Mutating a minibinder against a Stage 0 sporulation protein A homolog

The target is the Stage 0 sporulation protein A homolog from Eubacteriales: MCCSPTRSAYMDLLSNAVKYTPEKPLTVLVAEDNDLNYEITAEQLRGYRVHCVRAVNGQDCLQRIEQAAPDEFDAILMDMQMPVMNGLEATAAIRKHDSETAKHIPIIALTANAYHEDIQKCLAAGMNAHLSKPINIDRAVRTIIECARTAKENG

The starting binder is: QKPLNPEEKQAFRKAFAAMYLKSESRMLKIKNELRKISPKLAEEVKAAWEAAMQELYADYKKILNLQ

All structures and binding effects here are model predictions, so experiments might show something different.

Does the binder become less sticky with lysine in place of Tyr20 and proline in place of Met53? Tyr20 packs against the target's Leu36 and Ile40 and hydrogen-bonds to Asn37, while Met53 grazes Leu36. Yes, it is predicted to be far less sticky than the starting design, our baseline. No reliable pose emerges. A charge suits greasy side chains poorly, and proline may disrupt the second helix.

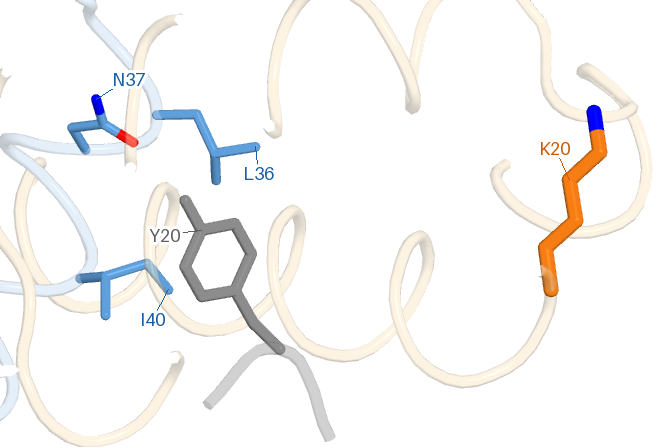
Lysine in place of Tyr20, overlaid on the baseline pose by the target's Leu36, Asn37 and Ile40, with the old side chain gray, the new orange and target residues blue. Each close-up shows one of several predicted models, with close polar atoms joined by dashes; the description keeps to bonds found in a majority of the models.

Should lysine in place of Gln10, leucine in place of Tyr20 and asparagine in place of Gln54 bind worse than the baseline? Gln10 hydrogen-bonds to the target's Glu43 and Arg46, Tyr20 covers Leu36 and Ile40, and Gln54 skims Asn34 and Leu36. Yes, far worse, by prediction. The placement is uncertain. Leucine is greasy but lacks tyrosine's reach and hydroxyl, which may contribute.

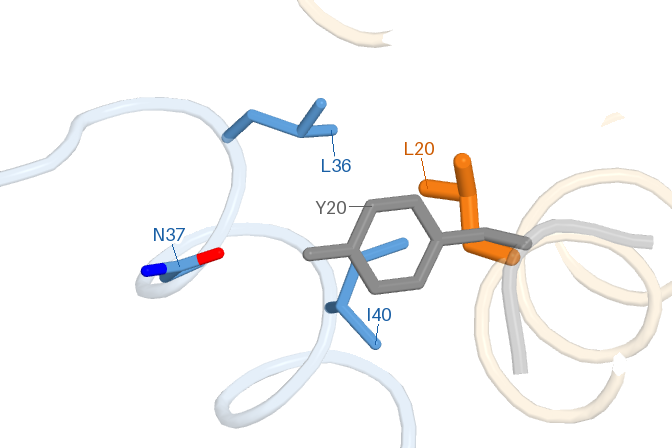
Leucine in place of Tyr20, overlaid on the baseline pose by the target's Leu36, Asn37 and Ile40.

Would tyrosine in place of Gln10 and isoleucine in place of Arg13 change binding? Gln10 bonds to the target's Glu43 and Arg46, and Arg13 just reaches Glu43. Yes, predicted binding is much weaker. The model finds no convincing arrangement, perhaps because this charged patch prefers flexible, polar partners.

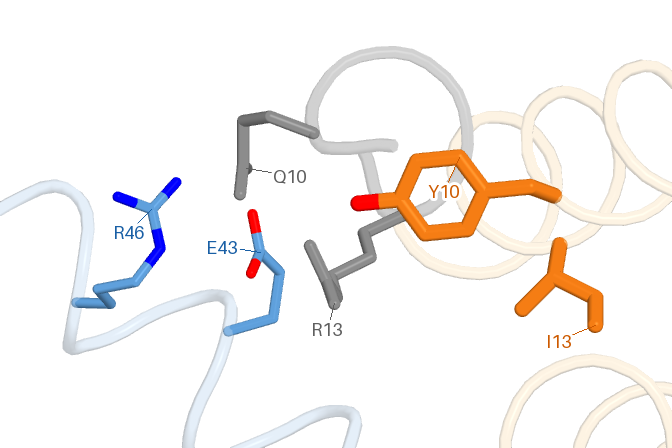
Tyrosine at 10 and isoleucine at 13, overlaid on the baseline pose by the target's Glu43 and Arg46.

Is the binder less sticky with tyrosine in place of Lys14, leucine in place of Phe16 and serine in place of Arg35? Phe16 rests on the target's Leu36 and Ile40, Lys14 brushes Glu43, and the binder's Arg35 has no lasting contact. Yes, its predicted grip is far weaker. With no dependable pose, the loss of Phe16's broad ring is only a suspect.

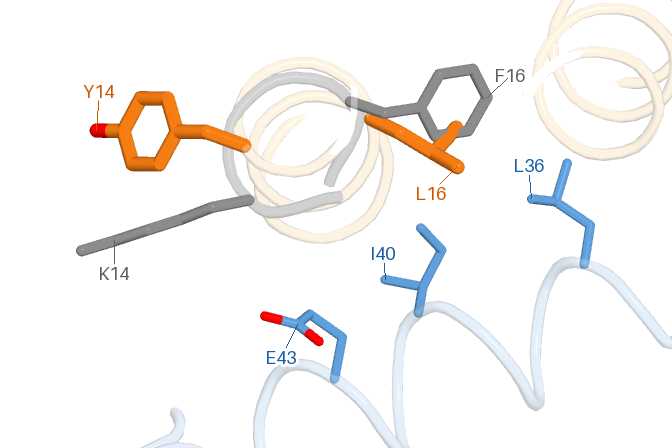
Tyrosine at 14 and leucine at 16, overlaid on the baseline pose by the target's Leu36, Ile40 and Glu43.

Should we expect worse binding with leucine in place of Lys14, alanine in place of Leu21 and lysine in place of Glu24? Leu21 lies against the target's Ile40 and Gln44, while Lys14 and Glu24 lightly touch Glu43 and Pro134, respectively. Yes, the prediction is far worse. The complex is again unresolved, and alanine may be too short to fill Leu21's space.

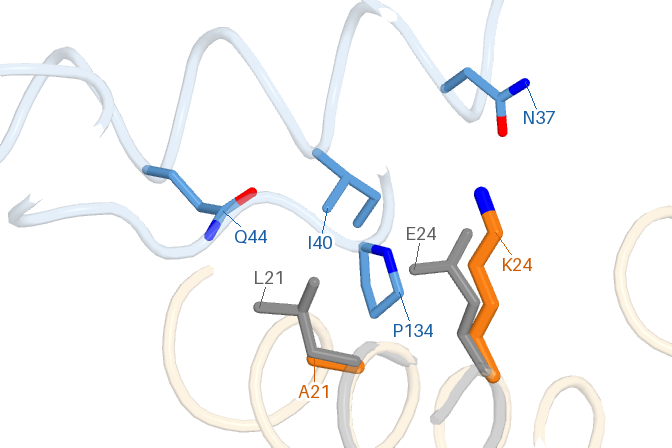
Alanine at 21 and lysine at 24, overlaid on the baseline pose by the target's Ile40, Gln44 and Pro134.

Would valine in place of Ala17, glutamine in place of Glu24 and glutamine in place of Lys46 make a difference? Ala17 hardly reaches the target's Ile40 and Glu43, Glu24 grazes Pro134, and the binder's Lys46 has no steady partner. Yes, predicted binding is stronger, and this mutant becomes the baseline.

Val17 now packs on Ile40 and Glu43, Gln24 settles against Pro134, and Gln46 stays out of contact. Valine plausibly fills a small gap, and a neutral amide may suit proline's ring better than a charge, though the credit cannot be divided. The gain comes despite Phe16 leaving Ile40, Tyr20 losing its bond to Asn37 and Leu28 easing off Pro134.

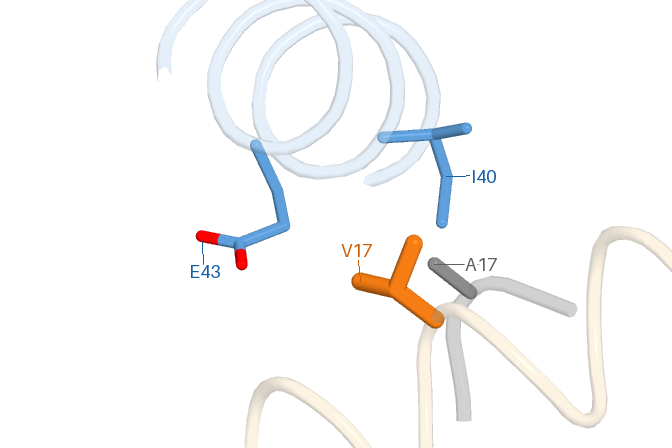
Valine in place of Ala17, beside the target's Ile40 and Glu43.

Does stickiness fall with tyrosine in place of Leu21, asparagine in place of Gln54 and phenylalanine in place of Tyr57? Leu21 meets the target's Ile40 and Gln44, Gln54 now packs on Leu36, and Tyr57 spans Asp35, Leu36 and Glu39. Yes, it falls sharply in the model. Phe57 keeps that packing and Phe16 regains Ile40, but Tyr21 loses Ile40 and Asn54 scarcely reaches Leu36. A poorer fit at 21 and 54 could be responsible, as could the missing hydroxyl at 57.

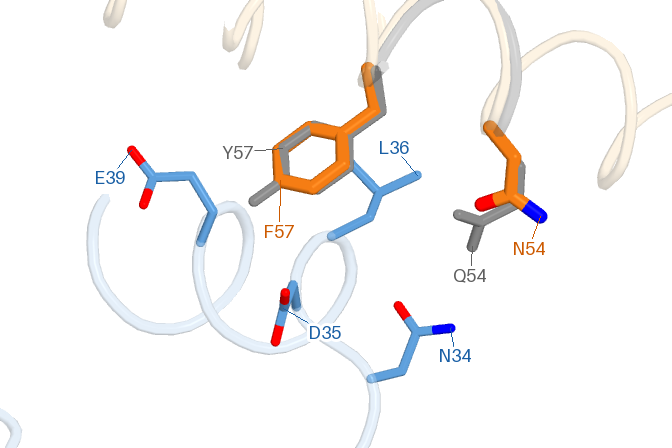
Asparagine at 54 and phenylalanine at 57, beside the target's Asn34, Asp35, Leu36 and Glu39.

Should tyrosine in place of Gln10, leucine in place of Lys14 and tryptophan in place of Tyr57 bind worse? Gln10 touches the target's Glu43 and Arg46, Lys14 sits near the similarly charged Arg46, and Tyr57 covers Asp35, Leu36 and Glu39. Yes, it is computed to bind worse. Tyr10 bonds to Glu43 and Arg46, Leu14 packs on Glu43, and the binder's Lys61 gains a salt bridge to Asp35. But Trp57 loses Asp35, the binder's Tyr60 lets go of Glu39, and Gln24 leaves Pro134. The larger ring may displace Tyr60.

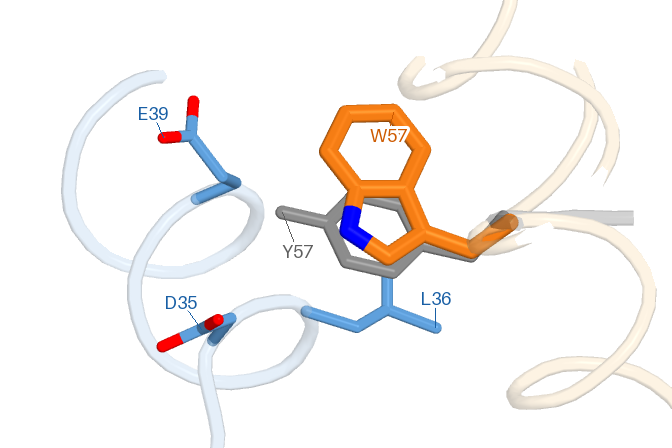
Tryptophan in place of Tyr57, beside the target's Asp35, Leu36 and Glu39.

Would binding differ with alanine in place of Arg13, methionine in place of Phe16 and arginine in place of Gln24? In this baseline, Arg13 forms a salt bridge with the target's Glu39, Phe16 packs on Leu36, and Gln24 on Pro134. Yes, it is predicted to be much weaker. All three positions lose most or all of their contact, and the binder shifts, breaking hydrogen bonds from Gln10 and Tyr60. Losing charge pairing and packing together probably loosens the first helix.

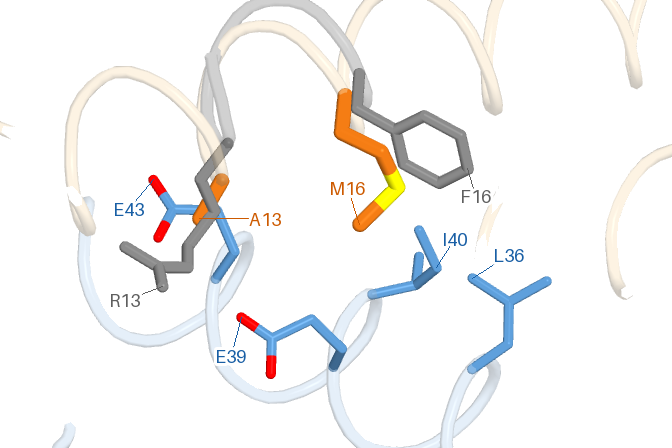
Alanine at 13 and methionine at 16, beside the target's Leu36, Glu39, Ile40 and Glu43.

Is the binder less sticky with lysine in place of Arg13 and methionine in place of Tyr20? Arg13 pairs with the target's Glu39, and Tyr20 lies across Leu36 and Ile40. Yes, the model makes it less sticky. Met20 preserves the packing, but Lys13 hardly reaches Glu39, and Gln24 and Gln54 lose their contacts. Keeping charge and greasiness seems insufficient when the shapes change.

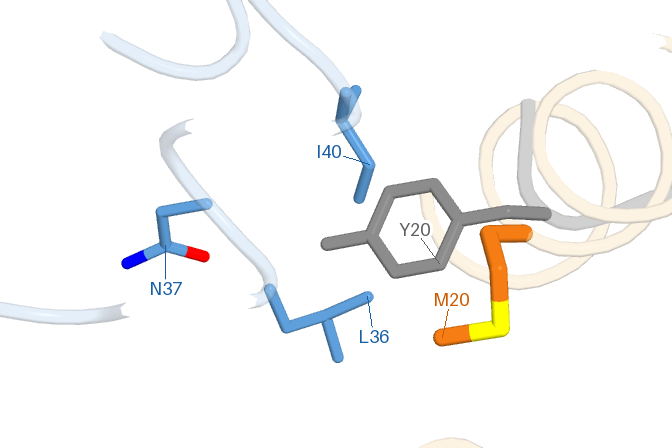
Methionine in place of Tyr20, beside the target's Leu36, Asn37 and Ile40.

Should lysine in place of Arg13, this time with asparagine in place of Tyr57, bind worse? Arg13 bridges to the target's Glu39, and Tyr57 rests on Asp35, Leu36 and Glu39. Yes, predicted binding is far worse. The pose moves, with Asn57 bonding to Asn34 and Tyr60 switching from Glu39 to Asp35. Lys13 keeps the salt bridge here, which points toward the missing ring at 57 as a cause.

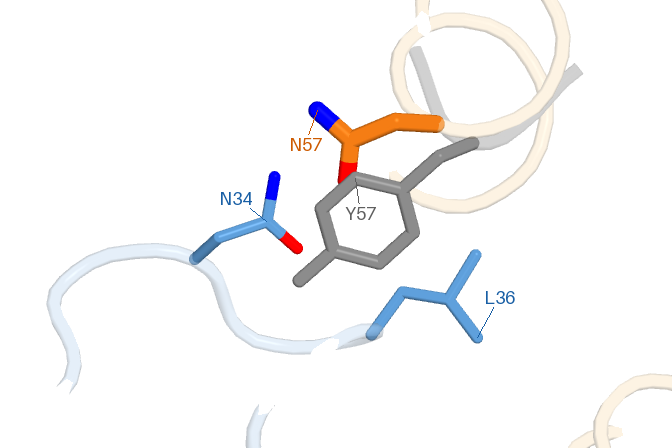
Asparagine in place of Tyr57, with the old binder overlaid on the new pose, beside the target's Asn34 and Leu36.

Would methionine in place of Val17 and tyrosine in place of Leu21 alter binding? Both old residues pack on the target's Ile40, with Val17 also on Glu43 and Leu21 on Gln44. Yes, modelled binding weakens greatly. Tyr21 retains both partners, but Met17 loses Glu43, and Arg13 trades Glu39 for Glu43 as the binder shifts. The extra bulk probably pushes the helix out of place.

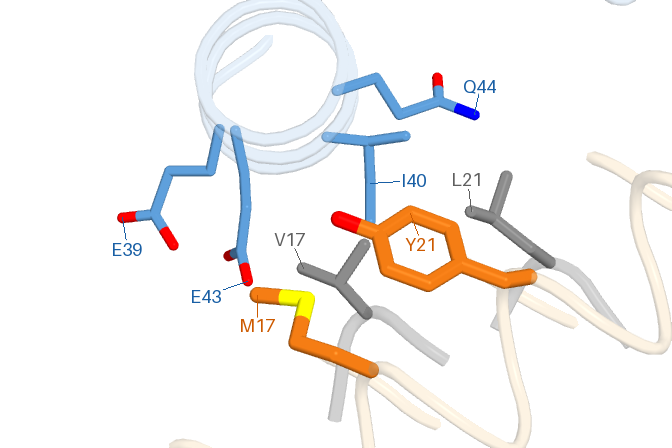
Methionine at 17 and tyrosine at 21, beside the target's Glu39, Ile40, Glu43 and Gln44.

Does the binder lose stickiness with tyrosine in place of Phe16 and phenylalanine in place of Leu28? Phe16 sits on the target's Leu36, and Leu28 only brushes Pro134. Yes, it is predicted to be less sticky. Tyr16 still meets Leu36 and Phe28 packs on Pro134, so the contacts do not explain the decline.

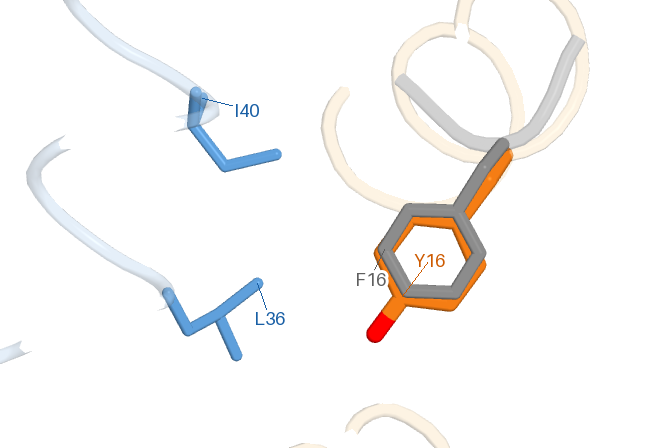
Tyrosine in place of Phe16, beside the target's Leu36 and Ile40.

Should arginine in place of Lys31 and proline in place of Leu66 bind worse? Neither Lys31, in the first helix, nor Leu66, in the tail, steadily touches the target. No, this mutant is predicted to bind better, and it becomes the baseline. The new residues make no steady contact either. Elsewhere, Leu28 regains the target's Pro134 and Tyr57 adds a hydrogen bond to Glu39, while Leu21 slips off Ile40. The effect is presumably indirect, and its source is unclear.

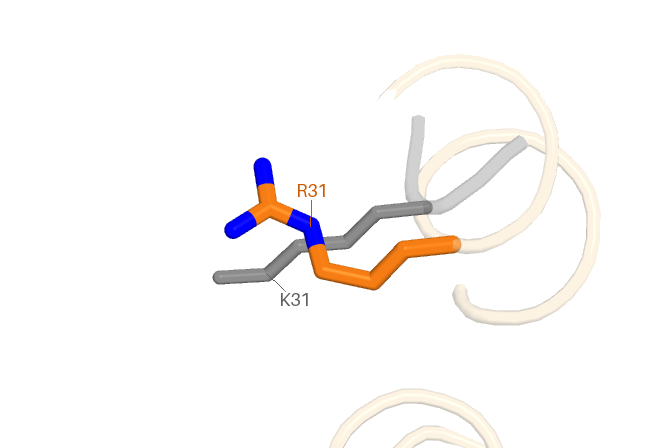
Arginine in place of Lys31, with no target residue near enough to draw.

Would arginine in place of Val17 and glutamate in place of Leu21 affect binding? Val17 fits against the target's Ile40 and Glu43, and Leu21 against Gln44. Yes, predicted binding is far weaker. No trustworthy pose remains, plausibly because charges near Ile40 give up water for little in return.

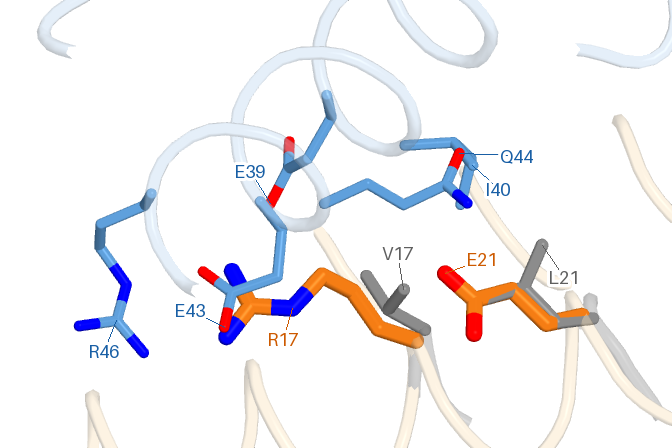
Arginine at 17 and glutamate at 21, overlaid on the baseline pose by the target's Ile40, Glu43 and Gln44.

Is the binder less sticky with asparagine in place of Val17, arginine in place of Gln54 and glutamate in place of Tyr60? Val17 contacts the target's Ile40 and Glu43, Gln54 contacts Leu36, and Tyr60 both packs on and bonds to Glu39. Yes, far less so in the model. In a shifted pose, Asn17 keeps Ile40 and bonds to Glu43, but Arg54 merely grazes Asn34 and Glu60 has no steady partner. Repulsion from Glu39 is one likely factor.

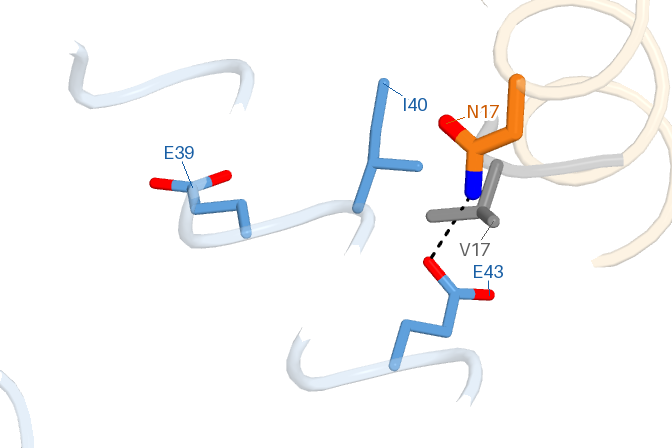
Asparagine in place of Val17, beside the target's Glu39, Ile40 and Glu43.

Should arginine in place of Gln10 and tryptophan in place of Tyr57 bind worse? Gln10 bonds to the target's Glu43, while Tyr57 covers Asp35, Leu36 and Glu39 and bonds to the last. Yes, the prediction is worse. Arg10 brings positive charge near Arg46, and Trp57 keeps the packing without the hydrogen bond. As in the earlier tryptophan mutant, Tyr60 loses Glu39 and Gln24 loses Pro134, suggesting the ring is too large.

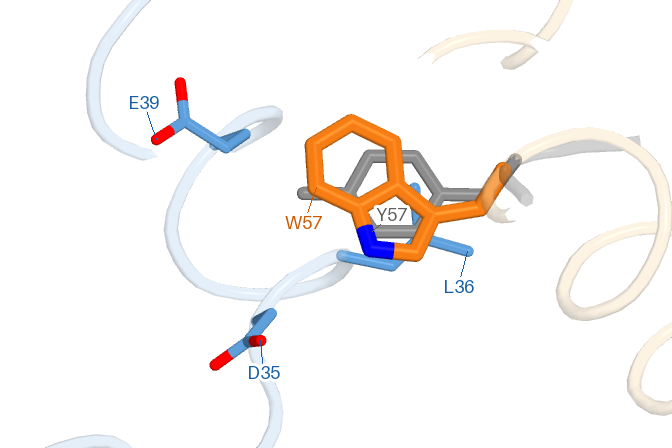
Tryptophan in place of Tyr57, beside the target's Asp35, Leu36 and Glu39.

Would binding change with aspartate in place of Gln10, tryptophan in place of Gln54 and lysine in place of Tyr57? Gln10 holds the target's Glu43, Gln54 leans on Leu36, and Tyr57 spans Asp35, Leu36 and Glu39. Yes, it is predicted to be much weaker. Asp10 and Trp54 have no lasting contacts, Lys57 meets Leu36 and Asn37, and the repositioned binder pulls Tyr20 off Leu36. Aspartate may be repelled by Glu43, and lysine is a poor stand-in for a flat ring.

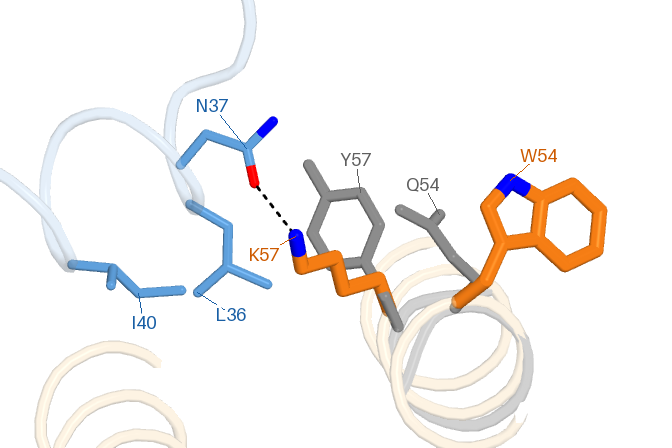
Tryptophan at 54 and lysine at 57, with the old binder overlaid on the new pose, beside the target's Leu36, Asn37 and Ile40.

The best design carries Val17, Gln24, Arg31, Gln46 and Pro66. It has a confidently modelled interface and is predicted to bind far better than the start: QKPLNPEEKQAFRKAFVAMYLKSQSRMLKIRNELRKISPKLAEEVQAAWEAAMQELYADYKKILNPQ

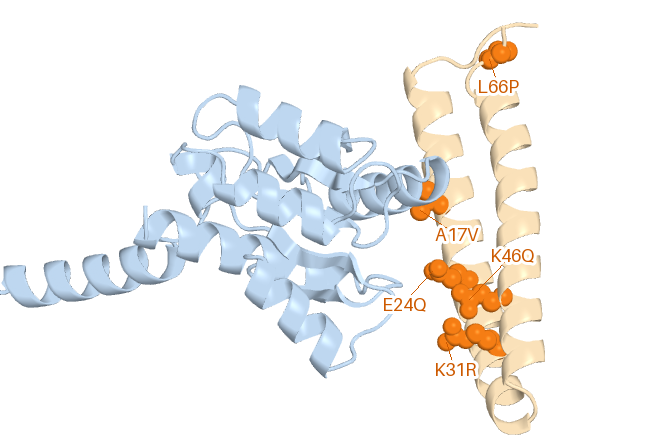
The final complex, with the target pale blue, the binder pale orange and side chains that differ from the start as orange spheres.

The predictions favor a binder that covers the target's Leu36 and Ile40 with well-fitted side chains: aromatic Phe16 and Tyr20, compact Val17, and Gln54 at the edge. Alongside, Leu21 rests on the target's Gln44, and neutral Gln24 and Leu28 meet Pro134. The target's acidic residues call for matching polar groups, with the binder's Arg13, Tyr57 and Tyr60 around Glu39, and Gln10 bonded to Glu43. Tyr57 also supplies a ring across Asp35 and Leu36.

The predictions disfavor charges at binder positions 10, 17, 20 and 21, extra bulk at 21, an acid at 60, and every replacement tried for Tyr57. Since each mutant combines mutations, these preferences are inferences, and added contacts alone do not guarantee better predicted binding.